Scientist: How does a small helical protein grip a surface where greasy side chains lie among charged ones? It has to cover the nonpolar groups without leaving charges stranded away from water. That is the problem posed by this site on a peptidase S24/S26 domain protein from Betaproteobacteria.

The target sequence is: MLTGKELGDAIAKAIELKKVKKADVATEFGVKAPSVSGWIKTGRISKEHLDKLVTYFSDVVGPEHFGINFDVNVTQAPDIQPAIPLISSVQAGTWAEIIDNFQPGDADEWLNTTTKHSGSSFALKVSGESMKNPGSRYSFDDGDIILVDPEKPYHNGSLVVVRLNGDKKATFKKLIIEEGKMYLKALNPDWPDPIIPMTDEAQICGVVFEKIVRFP

The starting design, a 90-residue minibinder, is: GGGSPEERRRDRRRLRELRRILARAERLMRGIMRHIHENMEKLASPKATPEDKKKYEKKIRFRMRNFRRLAHSRRRVLQAIRETEERLRQ

Structure prediction before any mutation:
Amino acid sequence: MLTGKELGDAIAKAIELKKVKKADVATEFGVKAPSVSGWIKTGRISKEHLDKLVTYFSDVVGPEHFGINFDVNVTQAPDIQPAIPLISSVQAGTWAEIIDNFQPGDADEWLNTTTKHSGSSFALKVSGESMKNPGSRYSFDDGDIILVDPEKPYHNGSLVVVRLNGDKKATFKKLIIEEGKMYLKALNPDWPDPIIPMTDEAQICGVVFEKIVRFP
Amino acid sequence: GGGSPEERRRDRRRLRELRRILARAERLMRGIMRHIHENMEKLASPKATPEDKKKYEKKIRFRMRNFRRLAHSRRRVLQAIRETEERLRQ
């Protein structure tokens, strides 16, 4: 990590490469223009601002520009999608409340796919037999991984992760929309009470867009 | 031109969605960078064993890979935002 004048020079060069004014940087960071000039002159910048600085300039320079040089030989691919955290059903049910503070170390595993998805996407392991439908194209075994996008629009027949009334846990079902009313369907034909009404208090956490099957 | 009122309404909704995606990507990237800095401090500690150093280097490399993937996604989202804003101005 660069410090002092070297960091200041790196900041000045990043501003030049991005073709912005110091005033634009100050506005972006919620500081006054003399603060940006001070960063350049001294390399003194808060840890919070330094993290934002690396992110803000990431369209013109990599982290190595600021002296972070670990395994930087990875080639950028134009079709790389955001990594997807594998989380618990409780985390999925509260995802809207916790996403802003979610840290990379909070997930044990991060998954990659070439399928287009939002940066707010998450992955879950399927639990139980309610979505097991052998002989159907749409069957989900216990332990399968589903990729879920909160920002994908849902429609009748969408596979959804939903938080039910007062429950902190998310559950996985098929969404049925009929005459403006919503229902949740278990795909397992042998499931008792396979269709339940979706109440006003239930929340769709996201739409399932991909399944990953792992073999031992 | 800026398209029909329906097309402009779709573009405004898409712009809001893209800005939400951008904000989340930026928050994730800042969090990744904070953890990289924390691991770099642990790596630099005089009390770090050779095994500790290998552990922290591996964590930093993994987090750097994810940061770069999110940076690429952020670049595409920024481009989509610019294109949508341009349509709305016309």
């Amino acid at each position: 990590m660069l410090t002092g004048k070297e960091l200041g020079d790196a900041i000045a060069k990043a501003i030049e490469l991005k073709k912005v004014k110091k005033a634009d940087v100050a506005t972006e960071f919620g500081v006054k223009a003399p603060s940006v000039s001070g960063w350049i002159k001294t390399g003194r910048i808060s840890k919070e601002h330094l993290d934002k600085l690396v992110t803000y300039f990431s369209d013109v320079v990599g982290p190595e520009h600021f002296g972070i040089n670990f395994d930087v030989n990875v080639t950028q691919a134009p079709d790389i999608q955001p990594a997807i955290p594998l989380i618990s059903s409780v985390q999925a049910g509260t995802w809207a409340e916790i996403i802003d503070n979610f840290q990379p170390g909070d997930a044990d595993e991060w998954l990659n796919t070439t399928t287009k998805h939002s940066g707010s996407s998450f992955a879950l392991k399927v639990s139980g037999e309610s979505m097991k439908n052998p002989g159907s194209r749409y069957s989900f075994d216990d332990g399968d991984i589903i990729l879920v996008d909160p920002e994908k629009p849902y429609h009748n027949g969408s596979l959804v992760v939903v938080r039910l009334n007062g429950d902190k846990k998310a559950t996985f079902k098929k969404l049925i929309i009929e005459e403006g009313k919503m229902y949740l369907k278990a795909l397992n034909p042998d499931w008792p009470d396979p269709i339940i009404p979706m109440t006003d208090e239930a929340q769709i956490c996201g739409v399932v867009f991909e399944k990953i099957v792992r073999f031992p | 031109g800026g398209g029909s009122p329906e097309e402009r309404r779709r573009d405004r909704r898409r712009l809001r969605e893209l800005r939400r995606i951008l904000a989340r990507a930026e928050r994730l990237m800042r969090g990744i960078m904070r953890h990289i800095h924390e691991n770099m401090e642990k790596l630099a500690s005089p009390k770090a064993t050779p095994e500790d150093k290998k552990k922290y280097e591996k964590k930093i490399r993994f987090r750097m890979r994810n940061f770069r993937r999110l940076a690429h996604s952020r670049r595409r989202v920024l481009q989509a935002i610019r294109e949508t804003e341009e349509r709305l101005r016309q």

Colleague: Every structure and change in binding here is computed rather than measured, and reflects how a prediction model judges each variant's interface. Both of the binder's helices meet the target around its Val54, Pro63, Ile68 and Phe70, with its Lys47, Asp51 and Lys52 nearby. We compare each candidate with the parent sequence, the best design so far.

Scientist: What happens with Met64 to Leu, in the binder's second helix?

Colleague: That candidate is expected to be a stronger binder, and it becomes the parent sequence. Methionine rests against the target's Pro63 and Ile68; leucine keeps both and adds Phe70. As the binder resettles, its Glu57 also reaches Phe70, though its Met33 leaves Pro63. A branched hydrocarbon may fit this nonpolar patch more snugly.

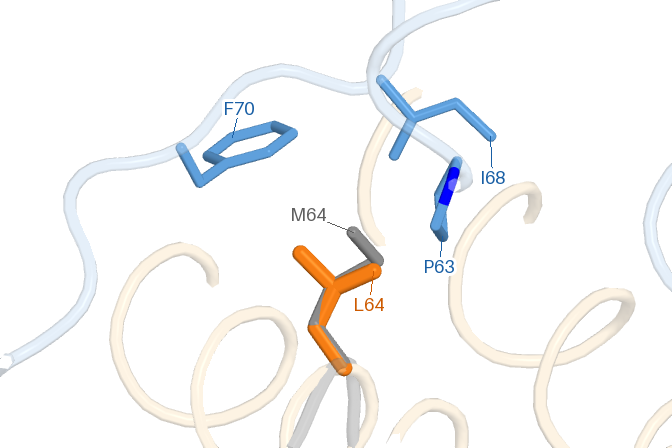
Binder Met64 to Leu beside target Pro63, Ile68 and Phe70, with the old side chain gray, the new one orange and target residues blue. The close-ups each come from a single predicted structure, whose polar contacts are dashed; the discussion ignores those that don't recur across predictions.

Scientist: And Asn39 to Asp, in the first helix?

Colleague: Predicted binding is essentially unchanged, so the parent sequence stays. Neither side chain has a lasting contact with the target, which may be why the added charge is tolerated. The binder moves, and its Met40 loses the target's Ile68 at no evident cost.

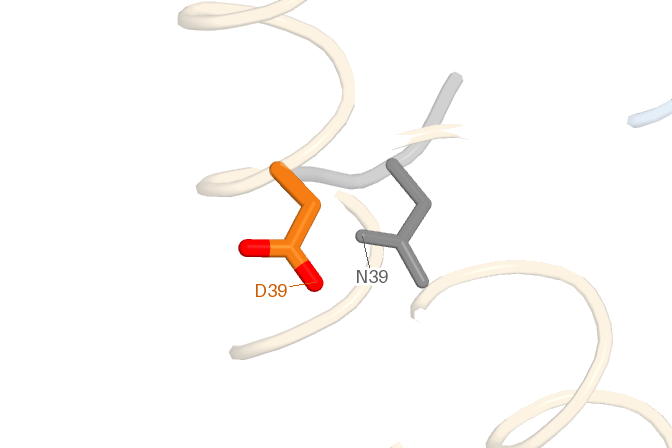
Binder Asn39 to Asp, with no target residue near enough to show.

Scientist: What about Glu57 to Leu, in the second helix?

Colleague: We expect a weaker binder, and the mutation is dropped. Both side chains lie against the target's Phe70. The repositioned binder even gains a hydrogen bond from its Arg61 to the Phe70 backbone and a salt bridge from its Arg68 to the target's Asp71. These contacts don't account for the decline.

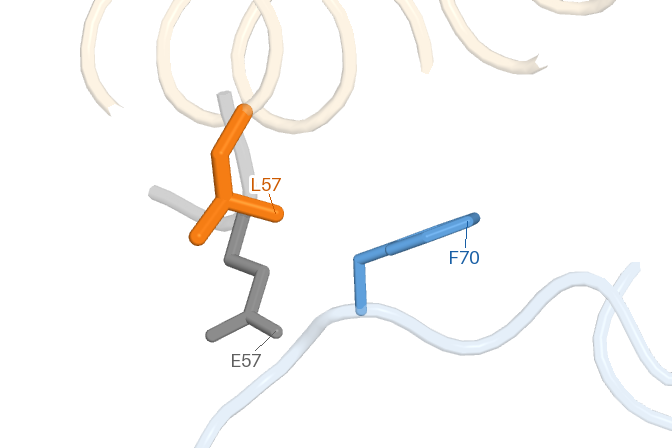
Binder Glu57 to Leu next to target Phe70.

Scientist: How does Met40 to Gln, in the first helix, fare?

Colleague: It is expected to be a much weaker binder and isn't kept. Methionine nestles among the target's Met1, Ile68 and Phe70, whereas glutamine only grazes Met1 and Ile68. The binder's Leu64 also slips off Phe70. Glutamine is similar in length, but its polar amide is probably a poor match for such oily neighbours.

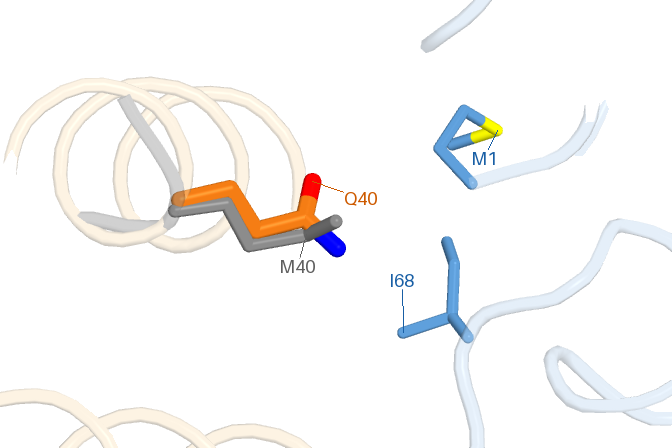
Binder Met40 to Gln near target Met1 and Ile68.

Scientist: Suppose Arg34 to His in the first helix comes with Arg63 to Tyr in the second?

Colleague: The prediction is for a binder of about equal strength, so neither is adopted. At position 34, both residues merely brush the target's Asp51. Arg63 has no persistent partner in this parent sequence, and tyrosine only skims the target's Pro104. Little is given up or gained.

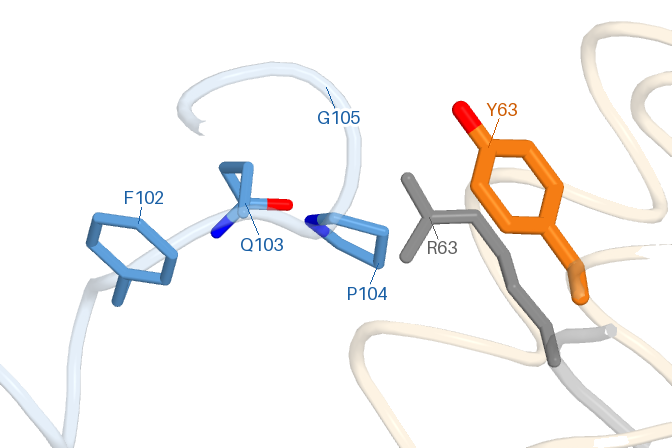
Binder Arg63 to Tyr beside target Phe102, Gln103, Pro104 and Gly105.

Scientist: What of Glu17 to Asn with His37 to Leu, both in the first helix?

Colleague: A much stronger binder is expected, and this becomes the parent sequence. Glu17 has no regular partner, but asparagine lies against the target's Tyr154 and hydrogen-bonds to it. His37 contacts the target's Leu50 and hydrogen-bonds to its Asp51; leucine gives up that bond and sits against both residues.

In the new arrangement, the binder's Arg30 forms a salt bridge with Asp51, despite coming close to the positive charge of the target's Lys52. Leucine may suit Leu50 while arginine takes care of the acid, but we can't divide the credit between the two mutations.

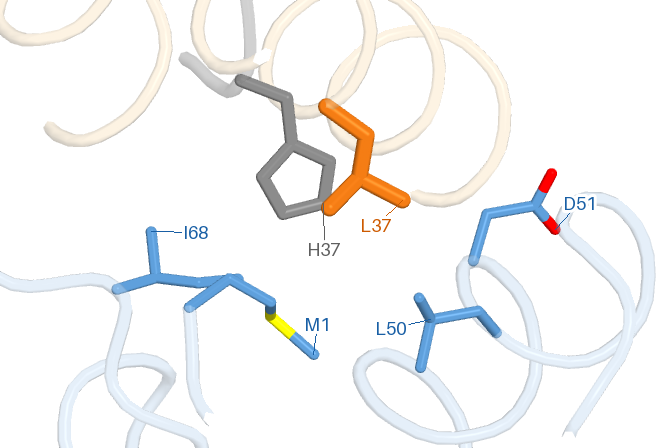
Binder His37 to Leu among target Met1, Leu50, Asp51 and Ile68.

Scientist: And Ala25 to Val with Leu28 to Ile, in the same helix?

Colleague: That pair should bind about as well as the parent sequence, by prediction, and is left behind. Neither residue at position 25 engages the target consistently. Leu28 touches the target's Ala96 and isoleucine doesn't, so that contact seems dispensable here.

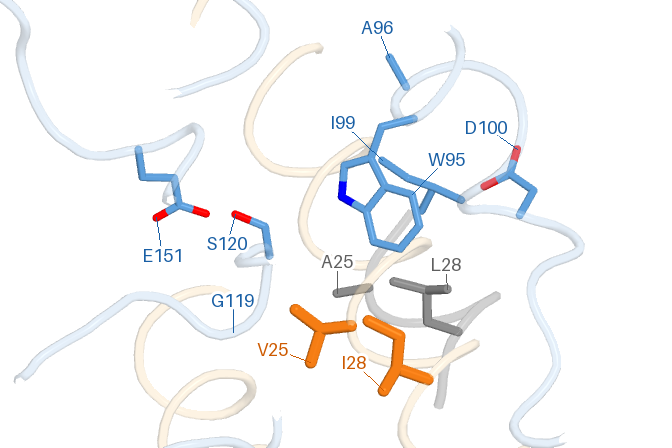
Binder Leu28 to Ile and Ala25 to Val near target Trp95, Ala96, Ile99 and Glu151.

Scientist: What does Leu43 to Phe do, further along the first helix?

Colleague: It gives what is expected to be a weaker binder, so leucine stays. Both side chains meet the target's Phe70, but with phenylalanine the interface rearranges. The binder's Leu37 picks up the target's Ile68, while its Leu64 trades Phe70 for Asn69. The larger ring may crowd the group of side chains around Phe70.

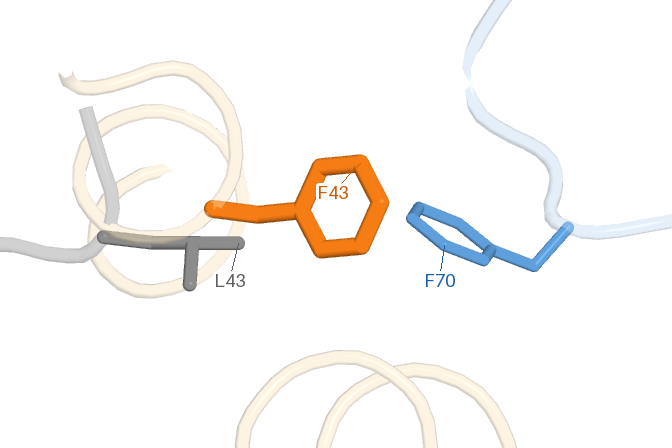
Binder Leu43 to Phe next to target Phe70.

Scientist: What if Leu28 to Ile is paired with Arg63 to Asn?

Colleague: Expect a weaker binder from that combination, which is set aside. Position 28 again loses the target's Ala96. In the current parent sequence, Arg63 hydrogen-bonds to the backbone of the target's Asp100, and the shorter asparagine finds no partner. The binder's Leu64 also loses the target's Ile68. This candidate alone can't tell us which loss matters.

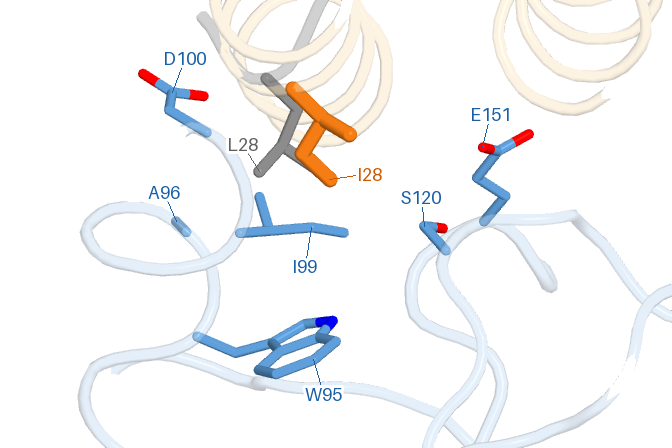
Binder Leu28 to Ile near target Trp95, Ala96, Ile99 and Asp100.

Scientist: How about Ala25 to His with Met33 to Leu, both in the first helix?

Colleague: This candidate is expected to be a far weaker binder, and both are discarded. Histidine makes a glancing contact with the target's Gln203, where alanine has none. Met33 spans the target's Asp51, Val54, Pro63 and Ile68, but leucine holds only Asp51 and Val54. The binder's Leu37 also loses Asp51, and its Phe67 loses the target's Thr55. Leucine's shorter reach is a plausible cause, though the histidine could contribute.

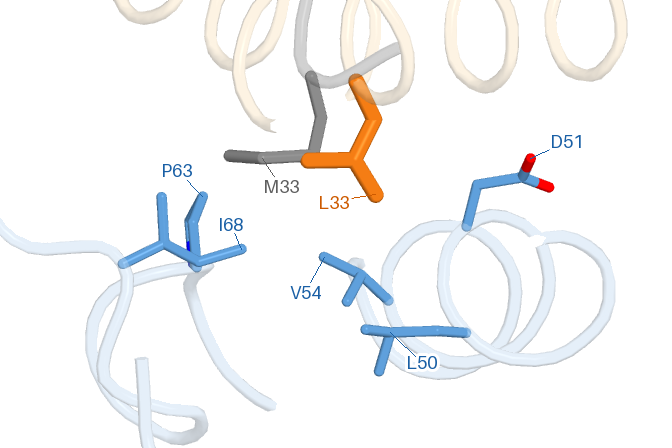
Binder Met33 to Leu among target Leu50, Asp51, Val54, Pro63 and Ile68.

Scientist: And Arg24 to Phe with Leu37 to Trp, also in the first helix?

Colleague: Here we expect a much weaker binder, so the parent sequence stands. Position 24 exchanges faint contacts around the target's Trp95 and Ile204 for faint ones with its Trp110 and Asn112. Tryptophan at 37 keeps the target's Leu50, leaves Asp51 and reaches Met1 and Lys47. The binder's Arg61 gains a hydrogen bond to the backbone of the target's Asp71, but its Arg30 loses the salt bridge to Asp51. The bulky indole may push the helix out of place, although either mutation could be responsible.

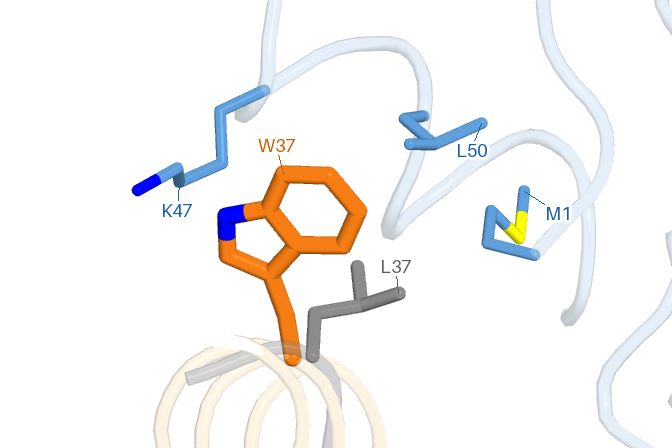
Binder Leu37 to Trp beside target Met1, Lys47 and Leu50.

Scientist: What about Met33 to Thr by itself?

Colleague: It is expected to be a far weaker binder and isn't retained. Like leucine, threonine keeps the target's Asp51 and Val54 but misses Pro63 and Ile68. The binder's Leu37 moves onto the target's Met1 and Ile68, while its Arg30 loses Thr55 and the Asp51 salt bridge. This mutation isolates position 33, and suggests that methionine's long, flexible chain is needed to span the patch.

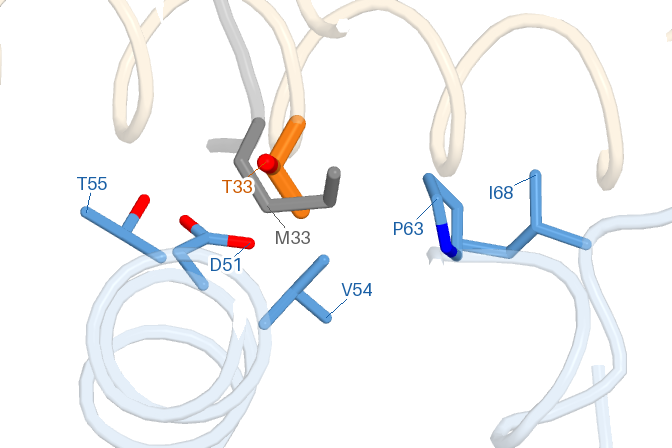
Binder Met33 to Thr among target Asp51, Val54, Thr55, Pro63 and Ile68.

Scientist: And Arg63 to Asn on its own?

Colleague: No real change in binding is predicted, and arginine stays. The hydrogen bond to the backbone of the target's Asp100 disappears again, so that bond alone seems expendable. Leu28 to Ile is also tolerated alongside Ala25 to Val. The setback when Ile28 and Asn63 come together may therefore reflect small losses adding up.

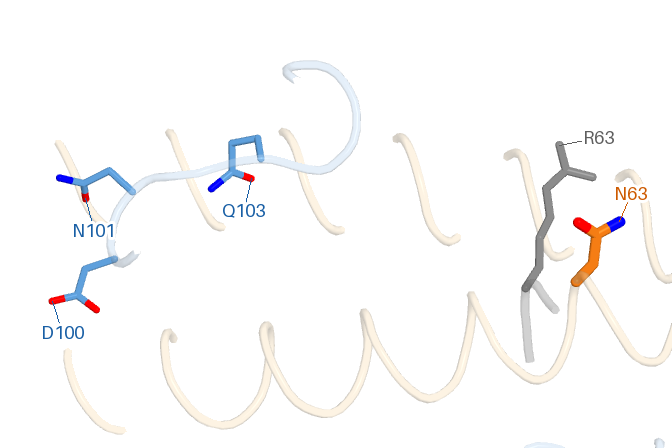
Binder Arg63 to Asn near target Asp100, Asn101 and Gln103.

Scientist: Where does Phe67 to Leu, in the second helix, leave us?

Colleague: With an expected much weaker binder, so phenylalanine remains. Its ring covers the target's Val54, Thr55, Ser58 and Pro63, while leucine retains only Pro63. The binder shifts, and its Arg30 lets go of Thr55. Being hydrophobic is apparently not enough; this surface seems to need the breadth of the ring.

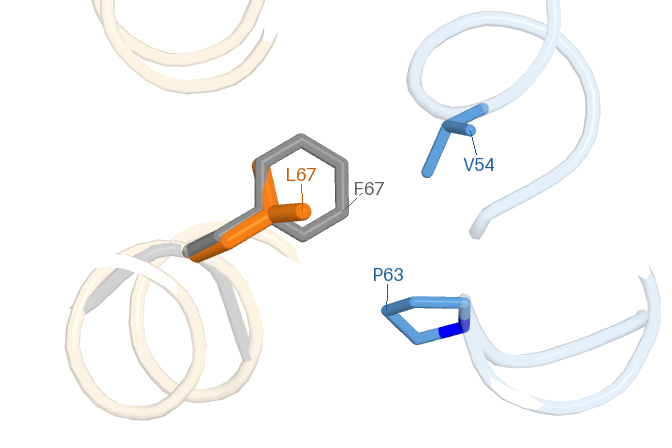
Binder Phe67 to Leu beside target Val54 and Pro63.

Scientist: What happens with Met40 to Phe?

Colleague: A far weaker binder is expected, and the mutation is rejected. Phenylalanine keeps the target's Ile68 and Phe70 but loses its Met1, and the binder's Leu64 moves from Phe70 to Asn69. Since both a polar amide and a rigid ring fare badly in the predictions, position 40 probably needs a side chain that is both nonpolar and pliable.

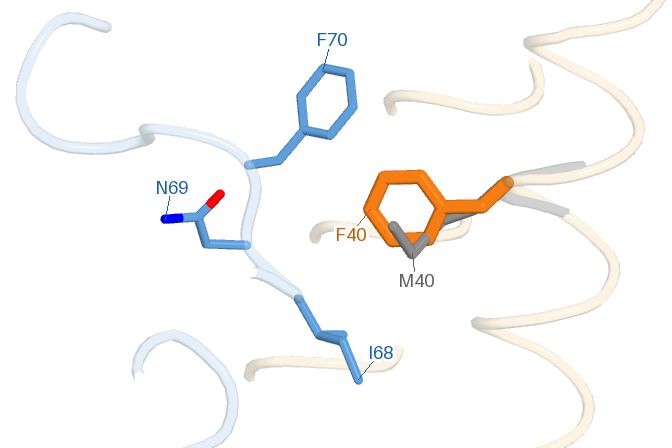
Binder Met40 to Phe beside target Ile68, Asn69 and Phe70.

Scientist: How about Arg13 to Lys with Glu26 to Thr, in the first helix?

Colleague: The candidate is predicted to be neither a stronger nor a weaker binder, so we keep the parent sequence. Lysine drops arginine's fleeting contacts with the target's Gly180 and Met182, and threonine loosens glutamate's contact with its Thr55. The binder's Arg34 settles against the target's Asp51, and its Arg74 moves away from the like-charged Lys18. These small changes may cancel or simply matter little.

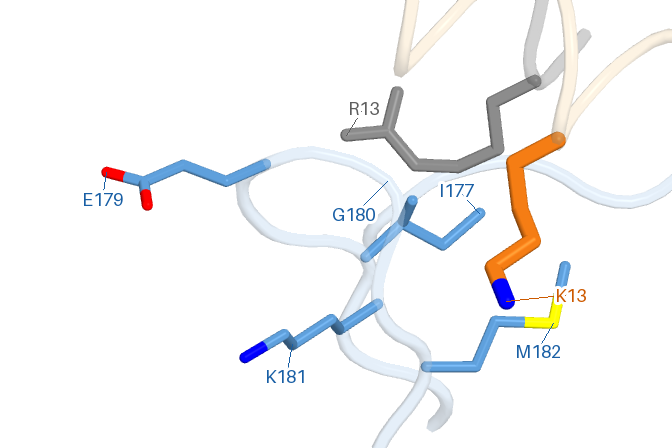
Binder Arg13 to Lys near target Glu179, Gly180, Lys181 and Met182.

Scientist: And Arg13 to Ile with Arg61 to Lys, one in each helix?

Colleague: Expected binding again stays level, and neither is carried forward. Isoleucine also lacks the light contacts at position 13. Lysine lies along the target's Phe70 as Arg61 does, probably because both offer a long hydrocarbon stem.

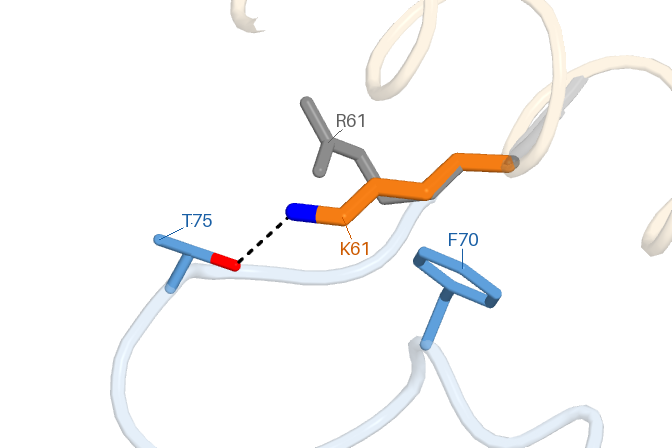
Binder Arg61 to Lys near target Phe70 and Thr75.

Scientist: Which design comes out best overall?

Colleague: The one carrying Met64 to Leu, Glu17 to Asn and His37 to Leu. It is expected to be a much stronger binder than the starting design, and its interface is predicted with confidence.

Its sequence is: GGGSPEERRRDRRRLRNLRRILARAERLMRGIMRHILENMEKLASPKATPEDKKKYEKKIRFRLRNFRRLAHSRRRVLQAIRETEERLRQ

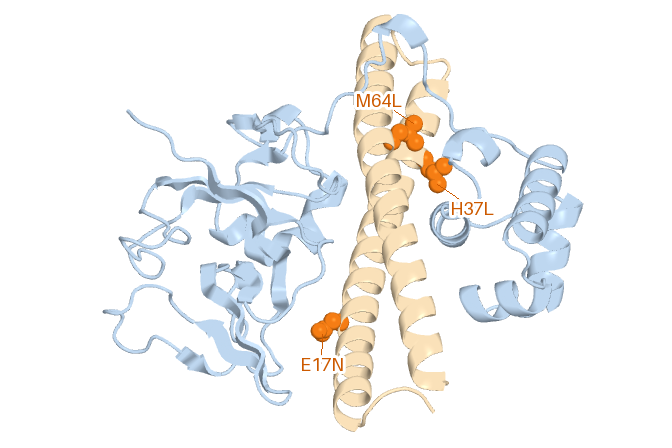
The final complex, with the target pale blue, the binder pale orange and the side chains that differ from the start as orange spheres.

Scientist: So what does this target want from a binder?

Colleague: The predictions favor a closely fitted nonpolar core. On the binder, that means long, flexible methionines at 33 and 40, a broad aromatic ring at 67, and leucines at 43 and 64. Together they cover the target's Met1, Val54, Pro63, Ile68 and Phe70. They also favor, as a pair, Leu37 against the target's Leu50 and Asn17 hydrogen-bonding to its Tyr154, with the binder's Arg30 bridging to Asp51.

Binder positions 13, 26, 34, 39, 61 and 63 look more forgiving, although mutations tolerated separately can hurt in combination. The predictions argue against shortening the side chains at 33 or 67, putting a polar group at 40, swapping Glu57 for leucine, or placing rings at 40 or 43, which draws the binder's Leu64 off the target's Phe70. At this site, reach and shape appear to count as much as hydrophobicity.